A tyrosine on a strand of the head-tail joining protein anchors the site this binder addresses. With it come a lysine and an arginine, also on strands, and loops rich in prolines and other nonpolar residues.

The target's sequence: MFFATPKLPRALLHILTVSNRTFVRDPAAGGQSRPVDEPVTSFWGIVMPLSNLDLKRLPEGSYTYNSQKLYTDDPVEIKPGQVILDTYDGQKYTVSQELSHNSIHPMVRYIVEGVKK

The starting design, a helical minibinder of 92 residues: SREEFDRRVAEIFDEMRERLVEKGASQEILDTVDAFERALDEGDEDGAFRYLVELLVQVYPNEVLAFLYILGENMLPDDYLAEAYRRMAEAR

Here is the predicted structure of the unmutated complex.
């Protein structure tokens, strides 16, 4: 049981955007599909590399070498398949899953996958 | 990367100390934060657990508590966390 709802310190948080990714045919490129990220909202969050303990907790095959954790206490709904852009460094991530929170892991967390470019 | 993880952990500790100083925390509490970080750096899980408990039972600002939750789950096994949180609840 927790005595107070934890609040993430604002000094560590980055401004992140969550977007829905769609694919649009590009007639100028021979009709090839290209991704278009349609912003939904911005929120405060922090992305951290997985710890060795995370690797023990997560089911085998539920993560990759690019997996990281996203923490946020903003009331944002984040769904698998959405794209996260870290506006501080330009890094993009695809959301893969939401991790349950409980009395041992009180912070809401998401597994995200780093995207090259 | 492991280097990026270590850098983020160090940033979390630095911010936690800054907030504690801002709130007028005693030198004993600040020394305990330093000892906690040192125990984690040395791989002393038992020591880190004991210092985490000391901090959890003495430090009440919500933003400092969030630092401790993040540090604990990233650095200590679940059975240590369950016991630490049990002791925190008992002390309050």
């Amino acid at each position: 049981m927790f005595f107070a709802t934890p609040k993430l310190p604002r000094a560590l948080l980055h401004i992140l955007t969550v977007s829905n990714r769609t694919f649009v045919r590009d007639p100028a490129a021979g009709g090839q599909s290209r991704p278009v990220d349609e912003p939904v909202t911005s929120f405060w969050g922090i992305v951290m590399p997985l710890s060795n303990l995370d690797l023990k907790r997560l089911p085998e095959g539920s993560y990759t070498y690019n997996s990281q954790k996203l923490y946020t206490d903003d009331p944002v709904e984040i769904k698998p398949g959405q794209v996260i852009l870290d506006t501080y460094d330009g890094q993009k991530y695809t959301v893969s899953q939401e991790l349950s929170h409980n009395s041992i892991h009180p912070m809401v967390r998401y597994i995200v996958e780093g995207v090259k470019k | 990367s492991r280097e990026e993880f270590d850098r983020r952990v160090a940033e979390i500790f630095d911010e936690m100390r800054e907030r504690l100083v801002e709130k007028g925390a005693s030198q004993e509490i600040l020394d305990t934060v330093d000892a906690f970080e040192r125990a984690l750096d040395e791989g002393d899980e038992d020591g880190a657990f004991r210092y985490l408990v000391e901090l959890l039972v003495q430090v009440y600002p919500n933003e400092v508590l969030a630092f401790l939750y993040i540090l604990g789950e990233n650095m200590l096994p679940d059975d240590y966390l369950a016991e630490a949180y049990r002791r925190m609840a008992e002390a309050r």

None of these binders has been made or tested; their structures and binding effects are all computed.

The binder's helix 4 meets that tyrosine, Y71, along with the target's K69 and R109. Helix 1 lies against target L12, M48 and P49, and helix 5 gathers around target I104. Each candidate makes one binder mutation in the baseline, meaning the best design so far.

What does M88→L do to the strength of the complex?

Prediction: Nothing notable. The binder's M88, on helix 5, only grazes target F3, and leucine makes no lasting contact. There seems to be little to lose here, and the starting design remains the baseline.

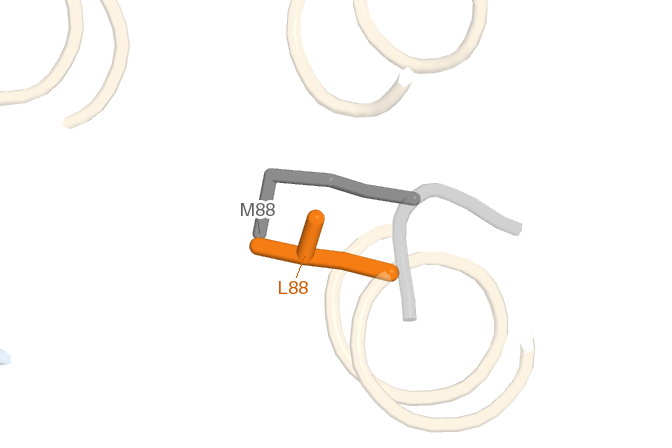
M88→L, with the old side chain gray and the new one orange; target residues, blue in close-ups, are too distant to be drawn here. Only one of the repeated predictions is pictured each time, with dashes for its possible hydrogen bonds; the text goes by what most predictions agree on, which may be fewer bonds.

Is the N74→Q candidate better, worse or tied?

Prediction: Worse. On binder helix 4, N74 hydrogen-bonds to target K69 and Y71, rests against M48 and S51, and has a backbone hydrogen bond with S51. The glutamine version cannot be placed reliably, so its contacts are unknown. Its extra carbon may push the amide past those partners.

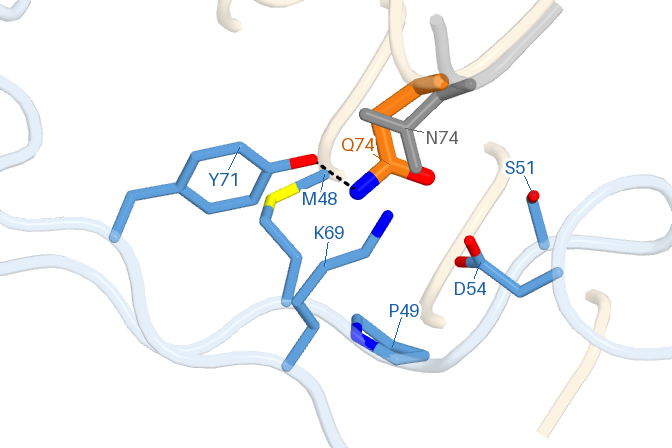
N74→Q among target M48, S51, K69 and Y71.

Does L81→M leave the binder's affinity intact?

Prediction: Yes, affinity is about the same. Leucine on helix 5 leans on target I104, whereas methionine leans on the adjacent H105. With small changes elsewhere, this looks like an even trade, and leucine stays.

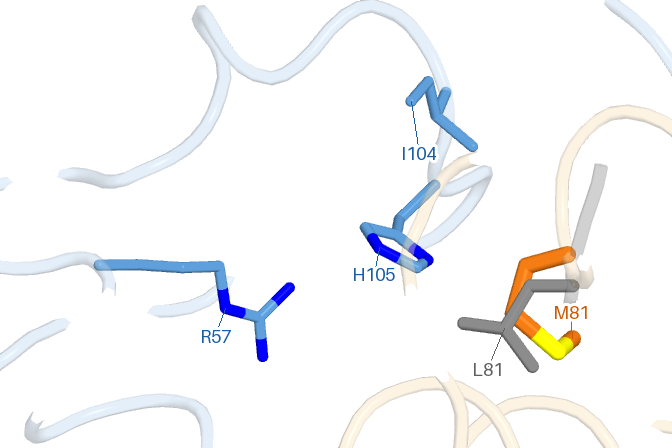
L81→M beside target R57, I104 and H105.

Would R8→A be worth keeping for binding purposes?

Prediction: Not especially; binding barely changes. Arginine on helix 1 hydrogen-bonds to the backbone of target V47 and touches M48, while alanine merely brushes A11 and L12. The binder shifts: its E4 and F5 leave target P49, E4 hydrogen-bonds to target H14, and F5 finds target L12. These new contacts may offset the losses.

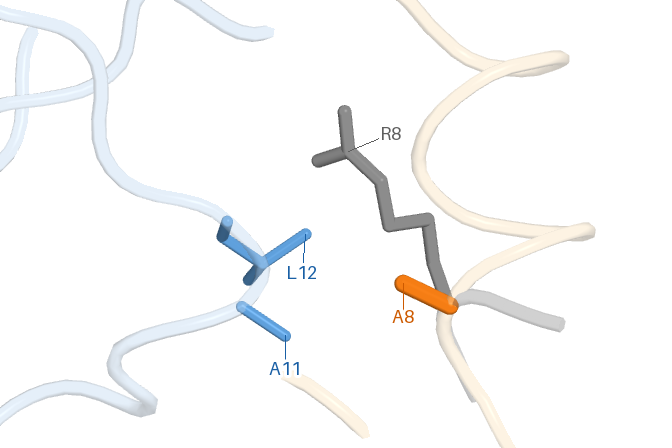
R8→A near target A11 and L12, with the old binder laid onto the new pose.

How does E73→D affect the strength of the complex?

Prediction: It strengthens it. Either acid on helix 4 forms salt bridges with target K69 and R109 and a hydrogen bond with Y71. Glutamate, however, also comes close to the target's negatively charged D54. The shorter aspartate avoids that encounter and adds a hydrogen bond to target H105, though a backbone hydrogen bond with R57 goes. Keeping the attraction while shedding the repulsion probably explains the gain. D73 enters the baseline.

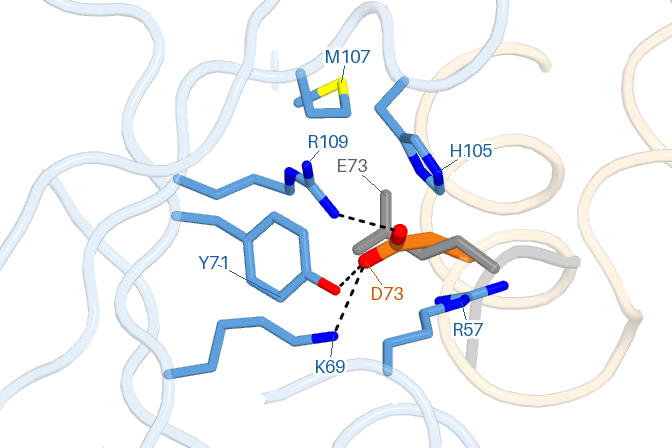
E73→D among target K69, Y71, H105 and R109.

Which tag fits Y69→Q: better, worse or tie?

Prediction: Worse, by a wide margin. The tyrosine on binder helix 4 lies against target P106 and M107, nonpolar partners that suit a broad ring. Glutamine is smaller and more polar, and presumably cannot supply that surface, although its model is too uncertain to show what happens.

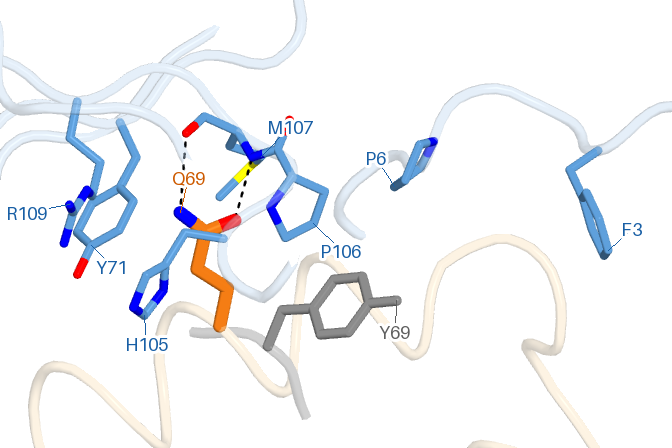
Y69→Q near target P6, P106 and M107.

Is affinity unchanged by M75→Y?

Prediction: No, affinity increases. Methionine and tyrosine alike only skim target L53 from helix 4, and the binder's N74 loses its contact with target M48. The contacts do not explain the improvement. Y75 joins D73 in the baseline.

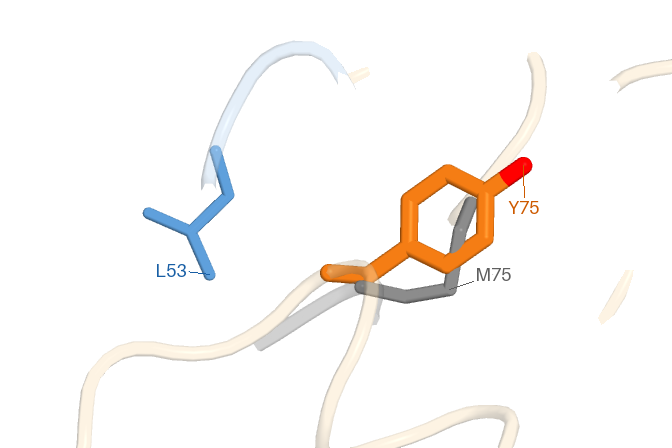
M75→Y beside target L53.

If E15→I were adopted, would it help binding?

Prediction: No, binding declines. Glutamate on helix 1 touches target A11, and isoleucine touches L12 instead. That nonpolar pairing looks reasonable, so the contacts offer no clear cause; a side chain that branches next to the backbone may simply suit the helix less well.

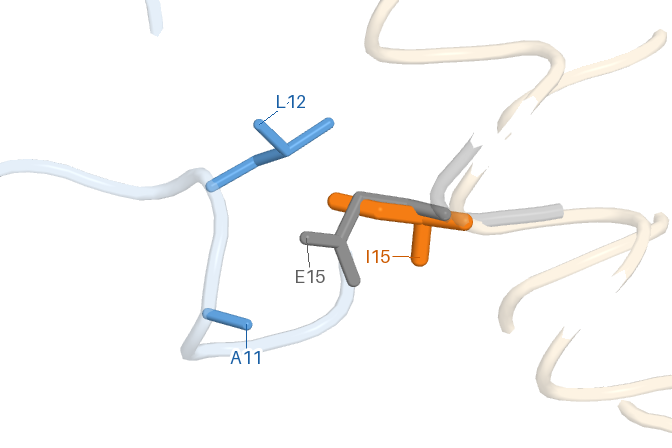
E15→I next to target A11 and L12.

What does E4→F do to the binder's hold on the target?

Prediction: It weakens it. Both side chains sit against target P49 from helix 1, so the ring finds no additional partner. Elsewhere, target M107 trades the binder's Y69 for its I70. Neither observation clearly accounts for the loss, and glutamate stays.

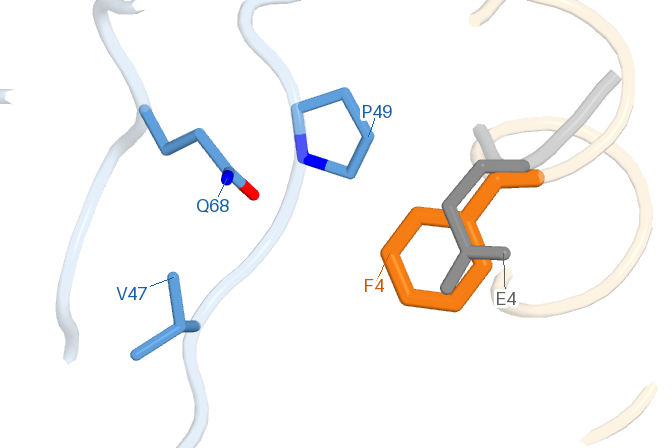
E4→F near target V47, P49 and Q68.

Does F67→L come out better, worse or level?

Prediction: Better. Leucine on helix 4 keeps the contacts that phenylalanine has with target P9 and L12. In addition, binder E15 now reaches target P9, and binder A66 reaches target K7. The smaller nonpolar side chain may let the neighboring surfaces settle closer. L67 is carried forward with D73 and Y75.

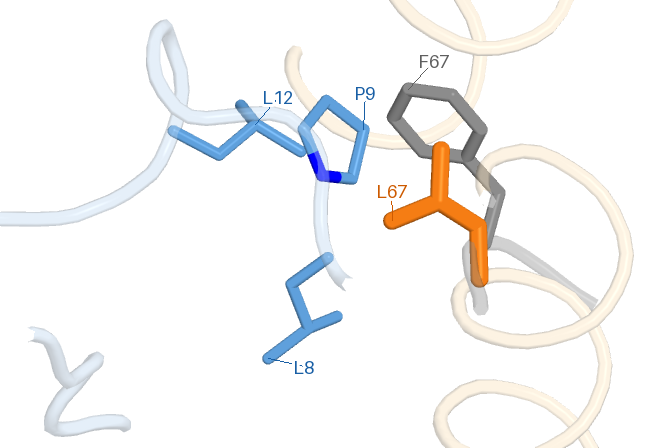
F67→L beside target L8, P9 and L12.

Does L67→E leave affinity intact?

Prediction: No, affinity drops sharply. Glutamate still lies against target P9 and L12, but their nonpolar side chains cannot compensate a charge drawn out of water, which is the likely cost. The binder's N62 also loses its hydrogen bond to the backbone of target T5, and binder R19 replaces E63 against target P9.

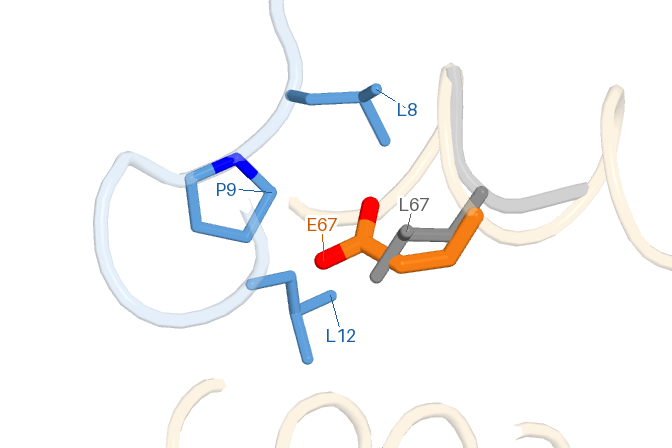
L67→E beside target L8, P9 and L12.

Would D78→W be worth adopting for binding?

Prediction: No, binding declines. Aspartate on helix 5 makes a salt bridge with target R57 and a hydrogen bond with H105 while touching I104. Tryptophan spreads over target R57, H101 and I104 but makes neither polar interaction, and binder L81 loses touch with I104. The added bulk appears a poor exchange for a matched charge.

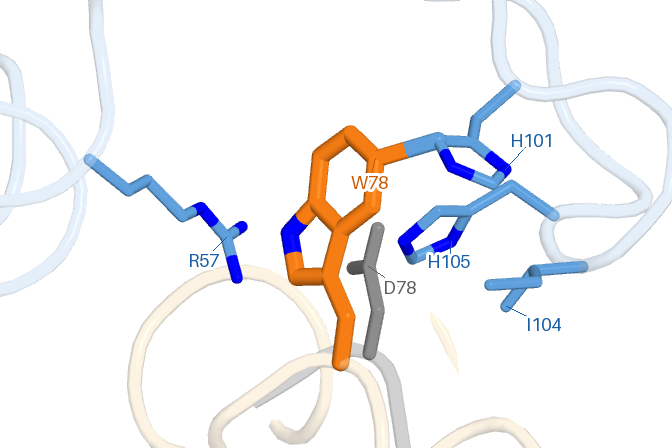
D78→W among target R57, H101, I104 and H105.

What effect does N62→V have on the strength of the complex?

Prediction: Nothing notable. Asparagine on helix 4 hydrogen-bonds to the backbone of target T5, while valine has only glancing contact with A4, T5 and K7. That bond seems dispensable, perhaps because water can take its place. The baseline keeps asparagine.

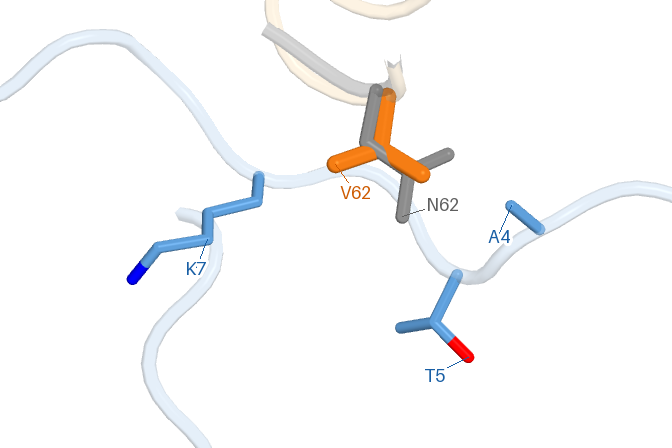
N62→V near target A4, T5 and K7.

Should R2→I be tagged better, worse or tie?

Prediction: Worse. Arginine at the start of binder helix 1 hydrogen-bonds to target N52. Isoleucine is shorter, has no polar group on its side chain and holds no steady contact, so this end of the helix probably loses a tether.

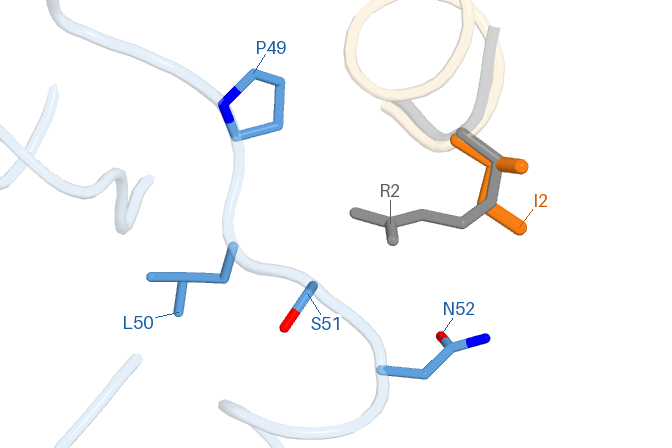
R2→I near target P49, L50, S51 and N52.

Does the binder keep its affinity with D73→N?

Prediction: No, affinity falls steeply. Asparagine is nearly the same shape as aspartate and still hydrogen-bonds to target K69 and Y71, even regaining the backbone bond with R57. Being neutral, it loses the salt bridges to K69 and R109. The bond to target H105 also goes, and binder D78 lets go of I104 and H105. The comparison suggests that negative charge matters greatly here.

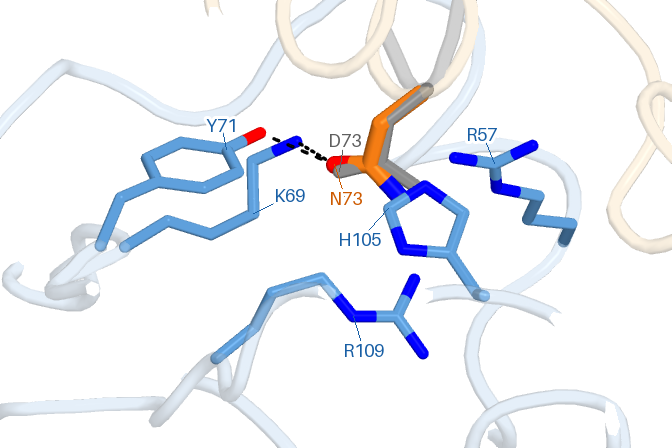
D73→N among target R57, K69, Y71, H105 and R109.

Would F5→Y earn a place in the baseline?

Prediction: No, binding declines. Phenylalanine on helix 1 covers target M48, P49 and S51. Tyrosine keeps P49 and S51 but loses M48, possibly because the ring moves to accommodate its hydroxyl. Added contact between binder D73 and target R109 does not appear to make up for it.

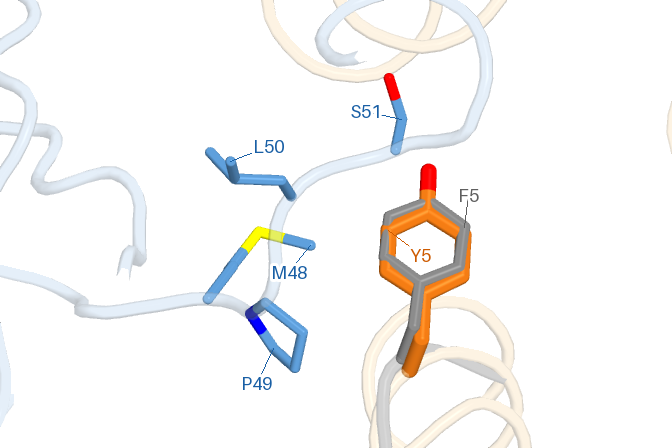
F5→Y beside target M48, P49 and S51.

What does A66→G do to binding strength?

Prediction: Very little. Alanine on helix 4 nestles against target P6, K7 and L8, which glycine only brushes. Binder N62 gains contact with target K7, while binder R8 loses target I46. The methyl group seems inessential, but alanine stays.

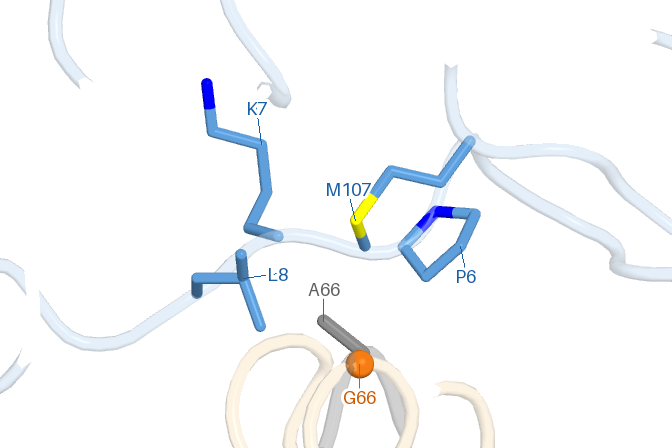
A66→G near target P6, K7, L8 and M107.

Is R2→L better than the baseline, worse or tied?

Prediction: Much worse. Leucine grazes target N52 but, like isoleucine, cannot replace arginine's hydrogen bond. Farther away, binder N62 and L65 gain contacts with target K7 and A4, respectively, while binder D78 and A82 lose target I104 and D78 loses its bond to H105. That loosening of helix 5 may explain why the penalty is so large.

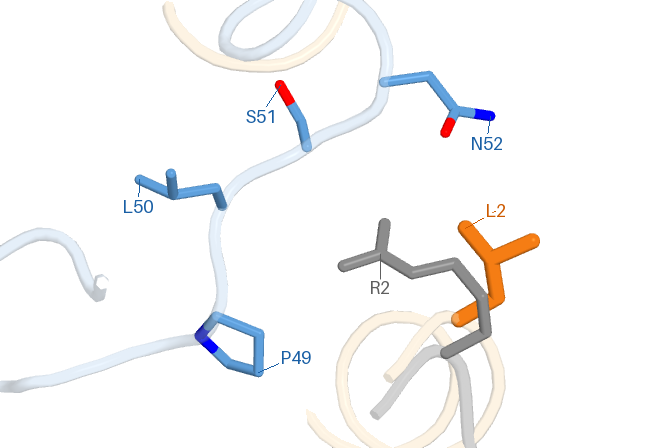
R2→L near target P49, L50, S51 and N52.

Does D78→Q preserve affinity?

Prediction: No, affinity drops. Glutamine still touches target I104, but lacks aspartate's salt bridge to R57 and hydrogen bond to H105. Tryptophan loses the same interactions, which suggests that this position depends on the acid more than on size or polarity alone.

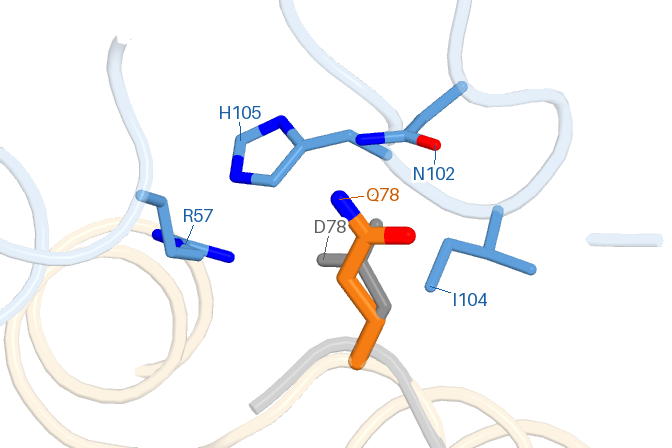
D78→Q among target R57, I104 and H105.

Which candidate is the best overall?

The one carrying E73→D + M75→Y + F67→L. Its interface is modelled with confidence, and it is predicted to bind far better than the starting design.

Its sequence: SREEFDRRVAEIFDEMRERLVEKGASQEILDTVDAFERALDEGDEDGAFRYLVELLVQVYPNEVLALLYILGDNYLPDDYLAEAYRRMAEAR

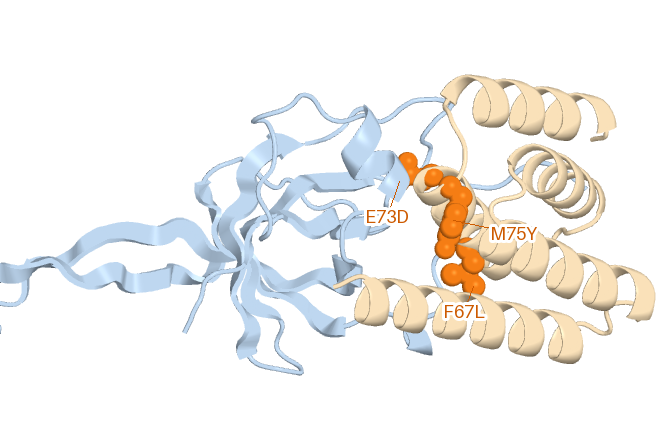
The whole final complex, with the target pale blue, the binder pale orange and the side chains that differ from the start as orange spheres.

What does this target want from a binder?

The predictions favor a closely fitted polar center on helix 4. Binder position 73 does best with a short acid that pairs with target K69 and R109 while staying clear of D54, and position 74 with asparagine bonded to target K69 and Y71. On helix 5, they favor aspartate at 78 for target R57 and H105, and on helix 1, arginine at 2 for target N52.

Around these, they favor well-sized packing groups: phenylalanine at binder position 5 for target M48 and P49, leucine at 67 for target P9 and L12, and tyrosine at 69 for target P106. Tyrosine at 75 and the glutamates at 4 and 15 are also preferred, for less evident reasons. Binder positions 8, 62, 66, 81 and 88 each tolerate the one substitution tried.

The changes to avoid, by predicted binding, are above all neutralizing binder position 73, placing an acid at 67, trading the ring at 69 for glutamine and putting an aliphatic side chain at 2. Lengthening the amide at 74, removing the acid at 78 and adding a hydroxyl at 5 are also expected to weaken the complex.